# Replacements in a minibinder against Acidovorax single-stranded DNA-binding protein

The binder covered a largely nonpolar stretch of β-sheet and neighbouring loops on the single-stranded DNA-binding protein from Acidovorax. All structures and binding outcomes described here were predicted by computer rather than measured.

Target sequence: MSAPAWGMPMFDVLLSGRLRGGAQLRTASNGSPFATFRLAAASKTGESLLCSCVSFSQSVIDVVKELGDGDSLAVSGEAAISTWHGQDGVARLGLDVTAYAVLSAYHVGRKRAPAATAASRAGAQQ

Starting binder, 64 residues: SITLDEAVQALAEVLMEKGIEAVLMFSLKEPIALYSDKNIELSSEVNSDEETVEFILEVIKELQ

A model of the two together, with the target as the first chain:
Amino acid sequence: MSAPAWGMPMFDVLLSGRLRGGAQLRTASNGSPFATFRLAAASKTGESLLCSCVSFSQSVIDVVKELGDGDSLAVSGEAAISTWHGQDGVARLGLDVTAYAVLSAYHVGRKRAPAATAASRAGAQQ
Amino acid sequence: SITLDEAVQALAEVLMEKGIEAVLMFSLKEPIALYSDKNIELSSEVNSDEETVEFILEVIKELQ
Repeated sequence: MSAPAWGMPMFDVLLSGRLRGGAQLRTASNGSPFATFRLAAASKTGESLLCSCVSFSQSVIDVVKELGDGDSLAVSGEAAISTWHGQDGVARLGLDVTAYAVLSAYHVGRKRAPAATAASRAGAQQ
Repeated sequence: SITLDEAVQALAEVLMEKGIEAVLMFSLKEPIALYSDKNIELSSEVNSDEETVEFILEVIKELQ
């Protein structure tokens, strides 16, 4: 049975992993900007936990729009267990995540130099 | 003493600096658990934010 209307419990999560593909910048029907992105985390046996993330947080949007496939990212937020199917038709468990905060390797390296961080972020956009 | 948000941020920074892929699941209604690609699997019963912070700080010590 897939997720019923009363839903699965949400839980708090911190993820560290790698971006699968790029972030997609979207606009909700009420005009609010949001981003969607996928993170692969905690690969132990060659199979990663796939985390489908969404965020309406501008700070998250600003970070993920600068990232690409394979970039490292830490995400904190709320999650629920989900199911997805690969090309082979096999059902796999994953996470649906509402991301409230992120940290990229770029931010860890640049937190001491705000002006340099702003310039680097703008340059990476190009 | 640090807040839960500060502890989570600190752990995120350590994971990123060391290149560790991990999932930390935490809620006051269920055991806190960490899984990682470095064969680290840790869990604990926690009953308050203070206990959750203590768990996170101990994980940080083990990673450094």

In the starting model, the binder's first strand paired with the target strand running from Asp12 to Ser16. The binder's first helix lay across target Leu14 and placed Met16 against target Ser72 to Ala74 and Leu103 to Ala105. Each variant was built from and compared with the current lead, initially this design. All replacements were in the binder.

## L11E+E13D+E41K

With L11E+E13D+E41K, predicted binding came out far weaker than for the current lead, and no reliable complex formed. Binder Leu11 had packed on target Leu14, while binder Glu13 and Glu41 had formed salt bridges with target Lys111 and Lys44, respectively. A carboxylate beside a leucine, a shortened acid and a reversed charge could each have contributed.

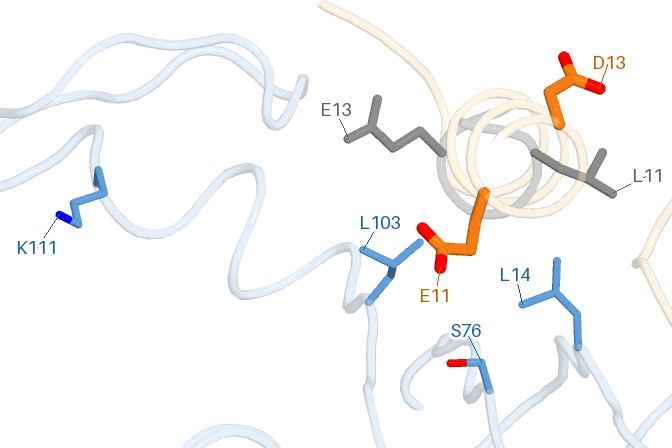
L11E and E13D near target Leu14, Leu103 and Lys111, with old side chains gray, new ones orange and target residues blue. Each close-up shows one of several predicted models, with close polar atoms joined by dashes; only those that persist from model to model count as bonds in the text.

## F26Y+S44A

The F26Y+S44A variant seemed, in the model, to bind more strongly, and it became the current lead. Like phenylalanine, Tyr26 on the first strand paired its backbone with target Asp12 and packed on Asp12 and Val13. Position 44 made no stable contact, although binder Asp37 newly reached target Ala42. Neither replacement could be credited alone.

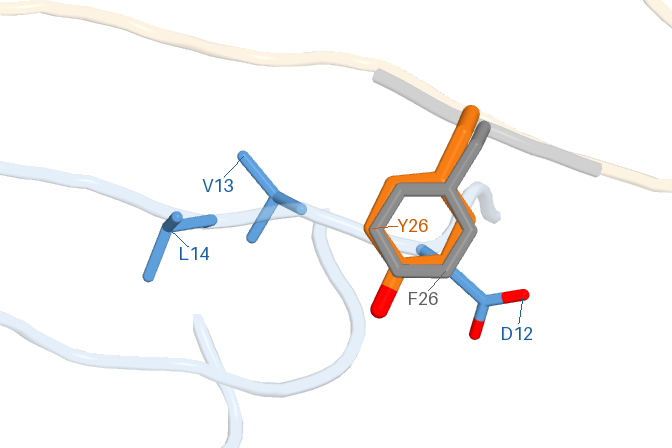
F26Y beside target Asp12, Val13 and Leu14.

## V23L+L24M

In terms of predicted binding, V23L+L24M made the binder far inferior to the current lead, leaving no credible pose. Binder Val23 had touched target Leu15 and Leu49, and binder Leu24 had met target Leu14 through both backbone and side chain. Both replacements were hydrophobic, so the paired strand probably needed a particular shape as well.

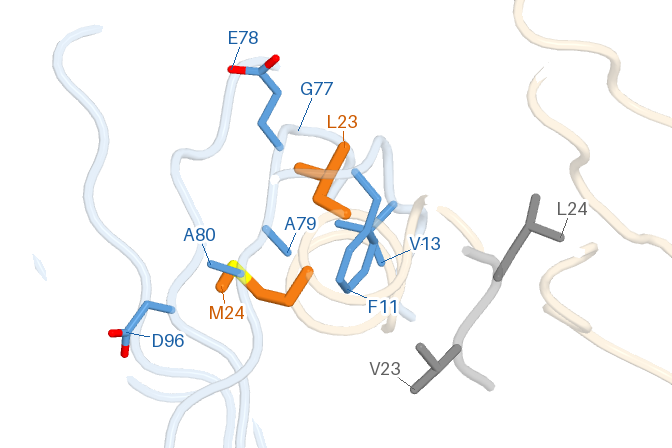
V23L and L24M overlaid on the earlier pose, with target Phe11, Val13 and Gly77 to Ala80.

## I40L+N47E

When I40L+N47E was made, predicted recognition of the target improved, and both replacements were carried forward. Neither position 40, on the third strand, nor position 47, in a loop, touched the target consistently before or after. The contacts did not explain the gain.

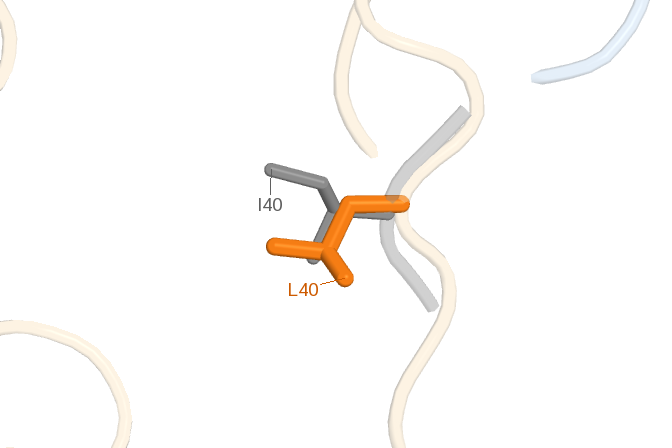
I40L, with no target residue near enough to be drawn.

## E21Y+A22I

The computed outcome for E21Y+A22I, relative to the current lead, was a large loss, with no dependable pose. Binder Glu21, in a loop, had touched target Gly17 and Ala42 and formed a salt bridge with Arg18. Binder Ala22 had paired with the backbone of target Ser16, and the bulkier isoleucine may have crowded that pairing.

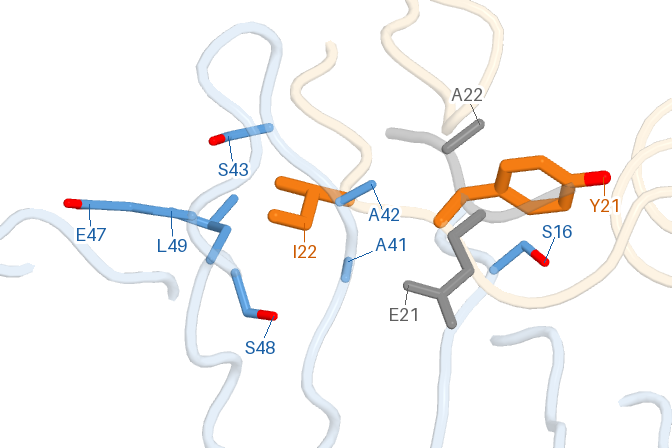
E21Y and A22I overlaid on the earlier pose, near target Ser16, Ala41 to Ser43 and Leu49.

## L11F+E13P+L15I

With L11F+E13P+L15I, modelled binding came out far weaker, and no convincing complex remained. In the first helix, Leu11 had contacted target Leu14, Glu13 target Leu103 and Lys111, and Leu15 target Ser16. Proline lacks the amide hydrogen that a helix needs, making it a plausible but unproven cause.

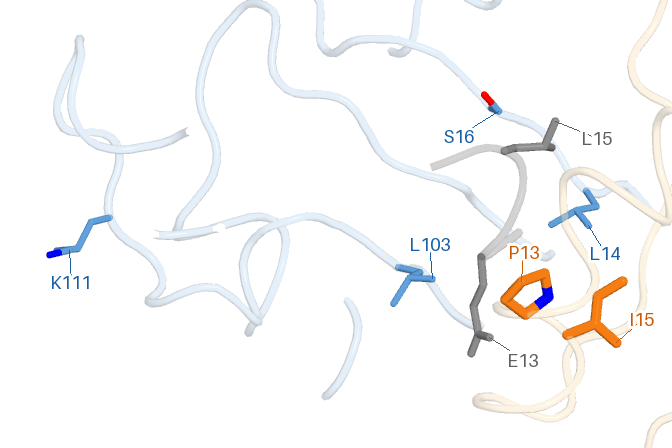
E13P and L15I near target Leu14, Ser16, Leu103 and Lys111.

## A12M+I20L

The A12M+I20L variant was predicted to bind far less strongly than the current lead. At helix position 12, alanine had touched only target Leu14, whereas methionine also reached Ala74, Val75, Val102 and Leu103. Loop position 20 kept its backbone hydrogen bond to target Ser16. Broader contact thus brought no benefit; the methionine may have been too large, or Leu20 may have fitted the binder poorly.

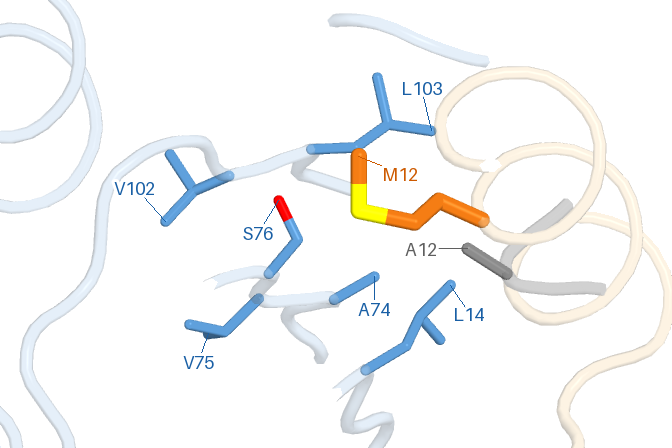
A12M among target Leu14, Ala74, Val75, Val102 and Leu103.

## P31G+I32V+L34Y

In terms of binding, P31G+I32V+L34Y presumably made the binder superior, and this variant became the current lead. These second-strand positions had made no stable target contact, and afterwards only Val32 grazed target Phe11.

The changes appeared along the helix instead. Binder Gln9 gained a hydrogen bond to the backbone of target Leu103, binder Ala12 packed on that leucine, and binder Met16 exchanged it for target Tyr106. Binder Glu13 lost both Leu103 and its salt bridge with Lys111. The replacements may together have reseated the helix.

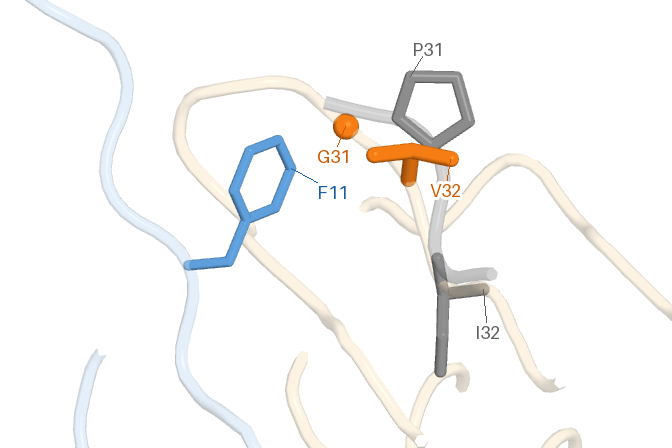
P31G and I32V near target Phe11, with the old binder overlaid on the new pose.

## E21Q+Y26F

When E21Q+Y26F was made, predicted recognition continued essentially unaltered, and the current lead was retained. Binder Gln21 kept target Gly17 and Ala42, lost Ala41 and hydrogen-bonded to the Ala42 backbone. Binder Phe26 met target Asp12 as tyrosine had. The helix contacts gained with P31G+I32V+L34Y disappeared, suggesting that they, the charge at 21 and the hydroxyl at 26 were all dispensable.

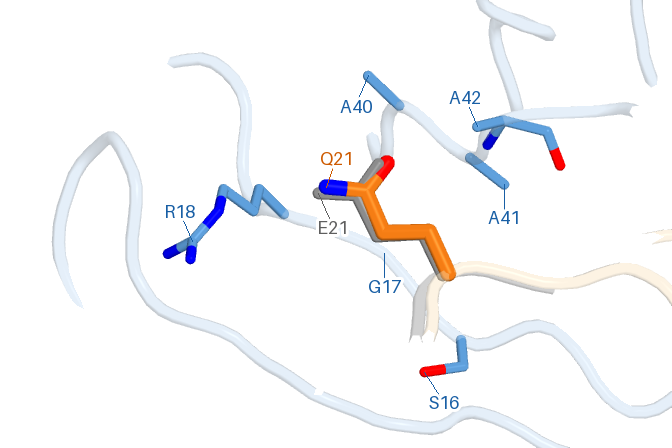
E21Q near target Gly17, Arg18, Ala41 and Ala42.

## L15Q+V23I+E30I

The predicted outcome for L15Q+V23I+E30I was a large loss, without a trustworthy pose. Binder Leu15 had rested on target Ser16, Val23 on target Leu15, and the loop residue Glu30 on target Pro9 and Phe11. As with V23L+L24M, enlarging Val23 accompanied loss of the complex, hinting at limited room there.

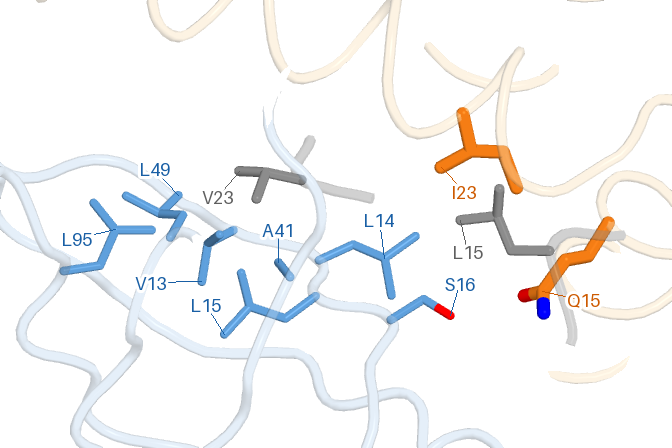
V23I and L15Q overlaid on the earlier pose, near target Val13 to Ser16, Leu49 and Leu95.

## L24T+Y26R

With L24T+Y26R, computed binding came out far weaker than for the current lead, and the binder found no reliable placement. Binder Leu24 and Tyr26 had paired with and packed on target Leu14 and Asp12, respectively. Arginine might have complemented the aspartate, but losing a leucine and an aromatic ring probably outweighed any attraction.

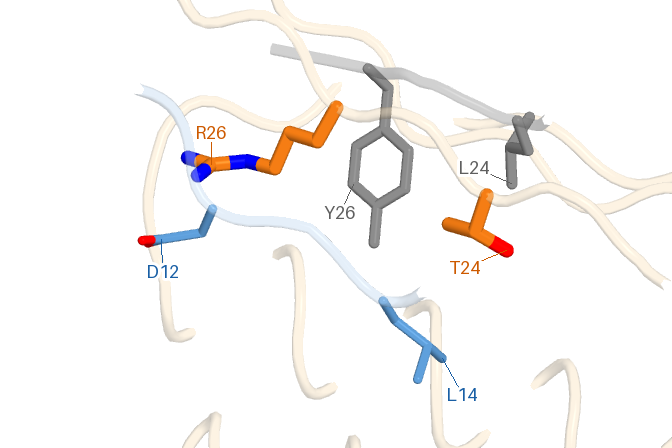
L24T and Y26R beside target Asp12 and Leu14.

## L11N+E21Q

The L11N+E21Q variant seemed to bind far less strongly in the model. Binder Asn11 still touched target Leu14, and Gln21 kept target Gly17 and Ala42 but not Ala41. However, the pose shifted, separating binder Gln9, Met16 and Met25 from target Leu103, Tyr106 and Leu95, respectively. Since E21Q had been tolerated earlier, the polar asparagine against a leucine was the likelier cause.

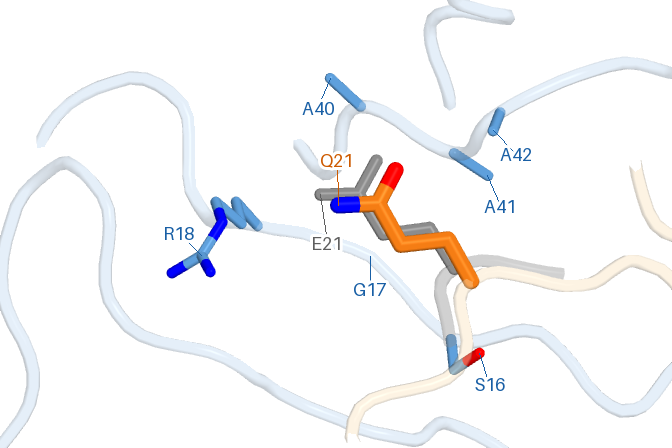
E21Q beside target Ser16 to Arg18 and Ala40 to Ala42.

## A22S+K38V

In terms of predicted binding, A22S+K38V left the binder on par with the current lead and was not adopted. Binder Ser22, nearly as small as alanine, preserved the backbone pairing with target Ser16. Loop position 38 only brushed target Ala42 to Lys44, plus Gly46 as valine, so its charge apparently mattered little.

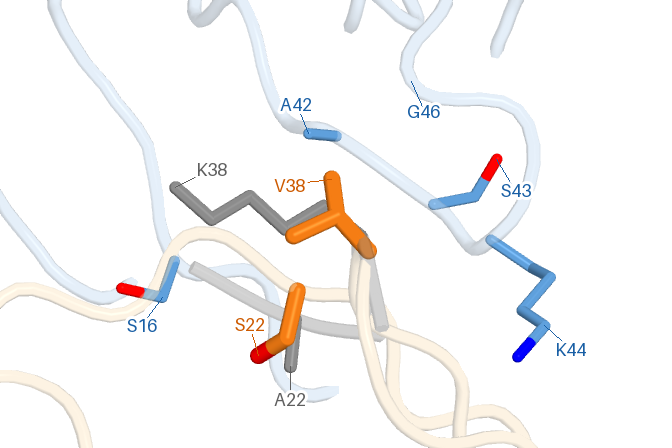
A22S and K38V near target Ser16, Ala42 to Lys44 and Gly46.

## L15A+E30Q+L40K

When L15A+E30Q+L40K was made, modelled recognition stayed about the same, and the current lead stood. Binder Ala15 scarcely reached target Ser16, Gln30 retained target Pro9 and Phe11, and position 40 stayed marginal to target Lys44. Neither leucine's bulk at 15 nor the charge at 30 appeared necessary.

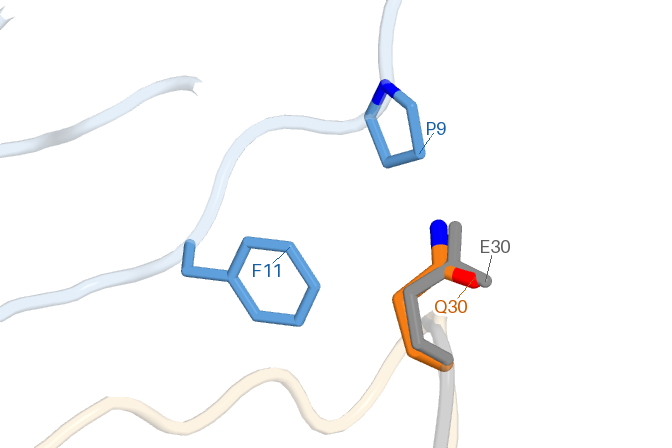
E30Q beside target Pro9 and Phe11.

## I2L+E21F

The predicted outcome for I2L+E21F was a wash, leaving the current lead in place. Position 2 made no lasting target contact. Binder Phe21 kept target Gly17 and Ala41 and traded Ala42 for Ser16 and Arg18, while binder Met16 lost target Tyr106. This tolerance of a ring pointed towards A22I as the problem in E21Y+A22I.

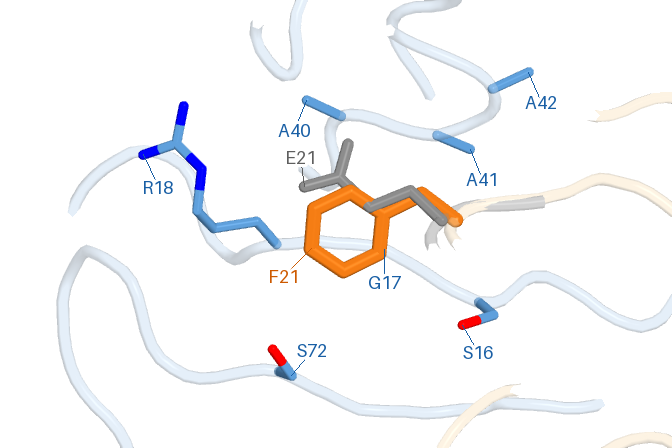
E21F near target Ser16 to Arg18, Ala41 and Ser72.

## I20A+L24A+Y26I

With I20A+L24A+Y26I, predicted binding came out far weaker. All three positions kept their backbone hydrogen bonds, but binder Ala24 no longer packed on target Leu14, nor Ile26 on target Asp12. The helix also reverted towards its earlier contacts. Strand pairing seemed insufficient without suitable side chains.

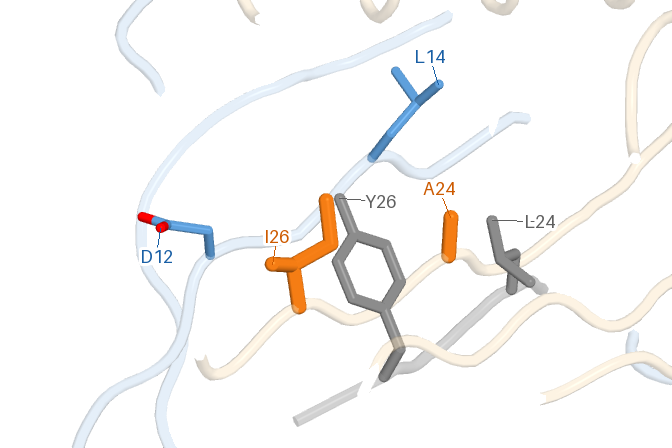
L24A and Y26I beside target Asp12 and Leu14.

## D5E+E21S

The D5E+E21S variant was predicted to bind about as strongly as the current lead and was not kept. Binder Asp5, early in the helix, had formed a salt bridge with target Arg121 that glutamate did not reproduce. Binder Ser21 kept target Ala41 and Ala42 but lost Gly17. Both lost interactions appeared expendable.

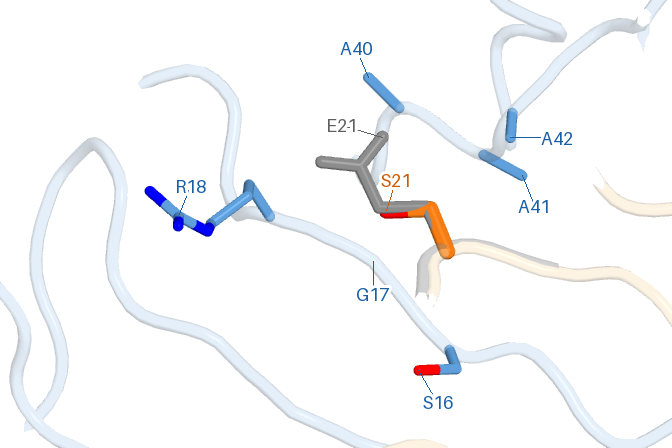
E21S near target Gly17 and Ala40 to Ala42.

## I20L+L24Y

In terms of binding, I20L+L24Y presumably made the binder inferior to the current lead. Binder Leu20 kept its backbone bond to target Ser16, and Tyr24 still paired with and packed on target Leu14. Binder Met25 even gained target Val13, and Tyr26 a further hydrogen bond to target Asp12. The contacts did not account for the decline, although I20L had also featured in an earlier loss.

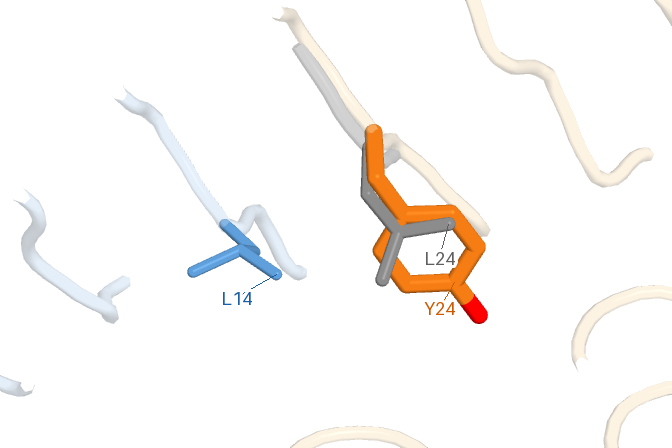
L24Y beside target Leu14.

## L15V+Y26Q

When L15V+Y26Q was made, predicted recognition deteriorated. Binder Val15 only skimmed target Ser16, Gln26 retained pairing and packing with target Asp12, and the helix reverted towards its earlier contacts. Because alanine had been tolerated at 15, reduced size was an unlikely cause. Valine's poor fit in helices or the missing ring at 26 was more plausible.

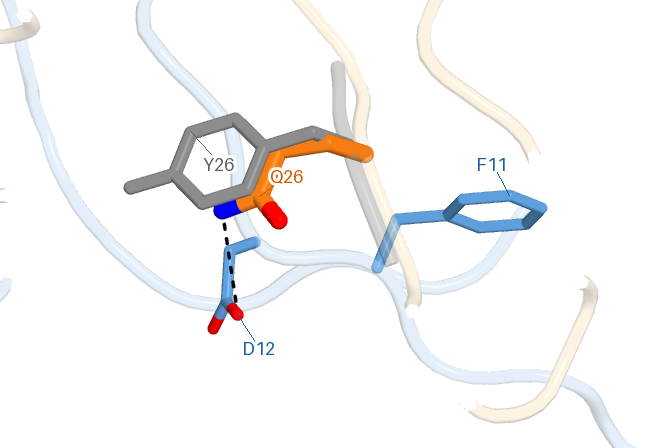
Y26Q near target Phe11 and Asp12.

## The final design and the target's preferences

The best design combined F26Y+S44A, I40L+N47E and P31G+I32V+L34Y. It was predicted to bind far better than the starting design, through a confidently modelled interface.

Final sequence: SITLDEAVQALAEVLMEKGIEAVLMYSLKEGVAYYSDKNLELSAEVESDEETVEFILEVIKELQ

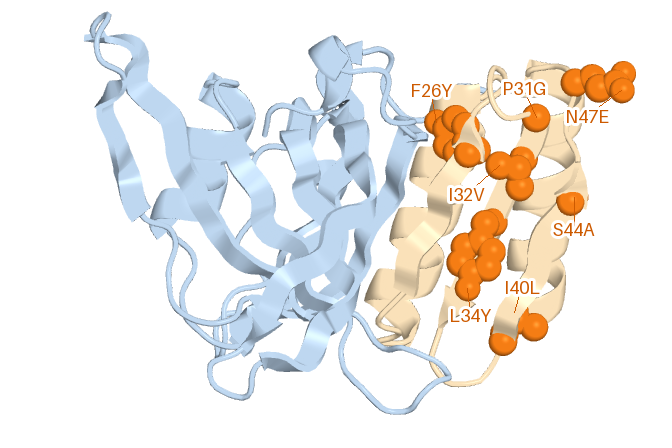
The final complex, with the target pale blue, the binder pale orange and side chains differing from the start as orange spheres.

The predictions favored a binder strand paired through positions 22, 24 and 26 with target Ser16, Leu14 and Asp12. They favored a small residue at 22, valine at 23, leucine at 24 and an aromatic ring at 26, with Ile20 retained in the preceding loop. Binder Val8, Leu11, Ala12 and Leu24 formed a nonpolar cover over target Leu14. Binder Met16, against target Ser72 to Ala74 and Ser104 to Tyr106, and Met25, against target Phe11 and Leu95, extended the interface but were never varied.

Binder position 21 accepted glutamine, phenylalanine or serine, position 15 accepted alanine, and the salt bridges to target Lys111 and Arg121 appeared optional. The predictions disfavored polar residues at 11, proline within the helix, added bulk at 12, 22 or 23, and every substitute tried for Leu24. Because replacements always came in groups, these assignments remained inferences. The predicted gains came from preserving this core while changing mostly residues with little or no direct target contact.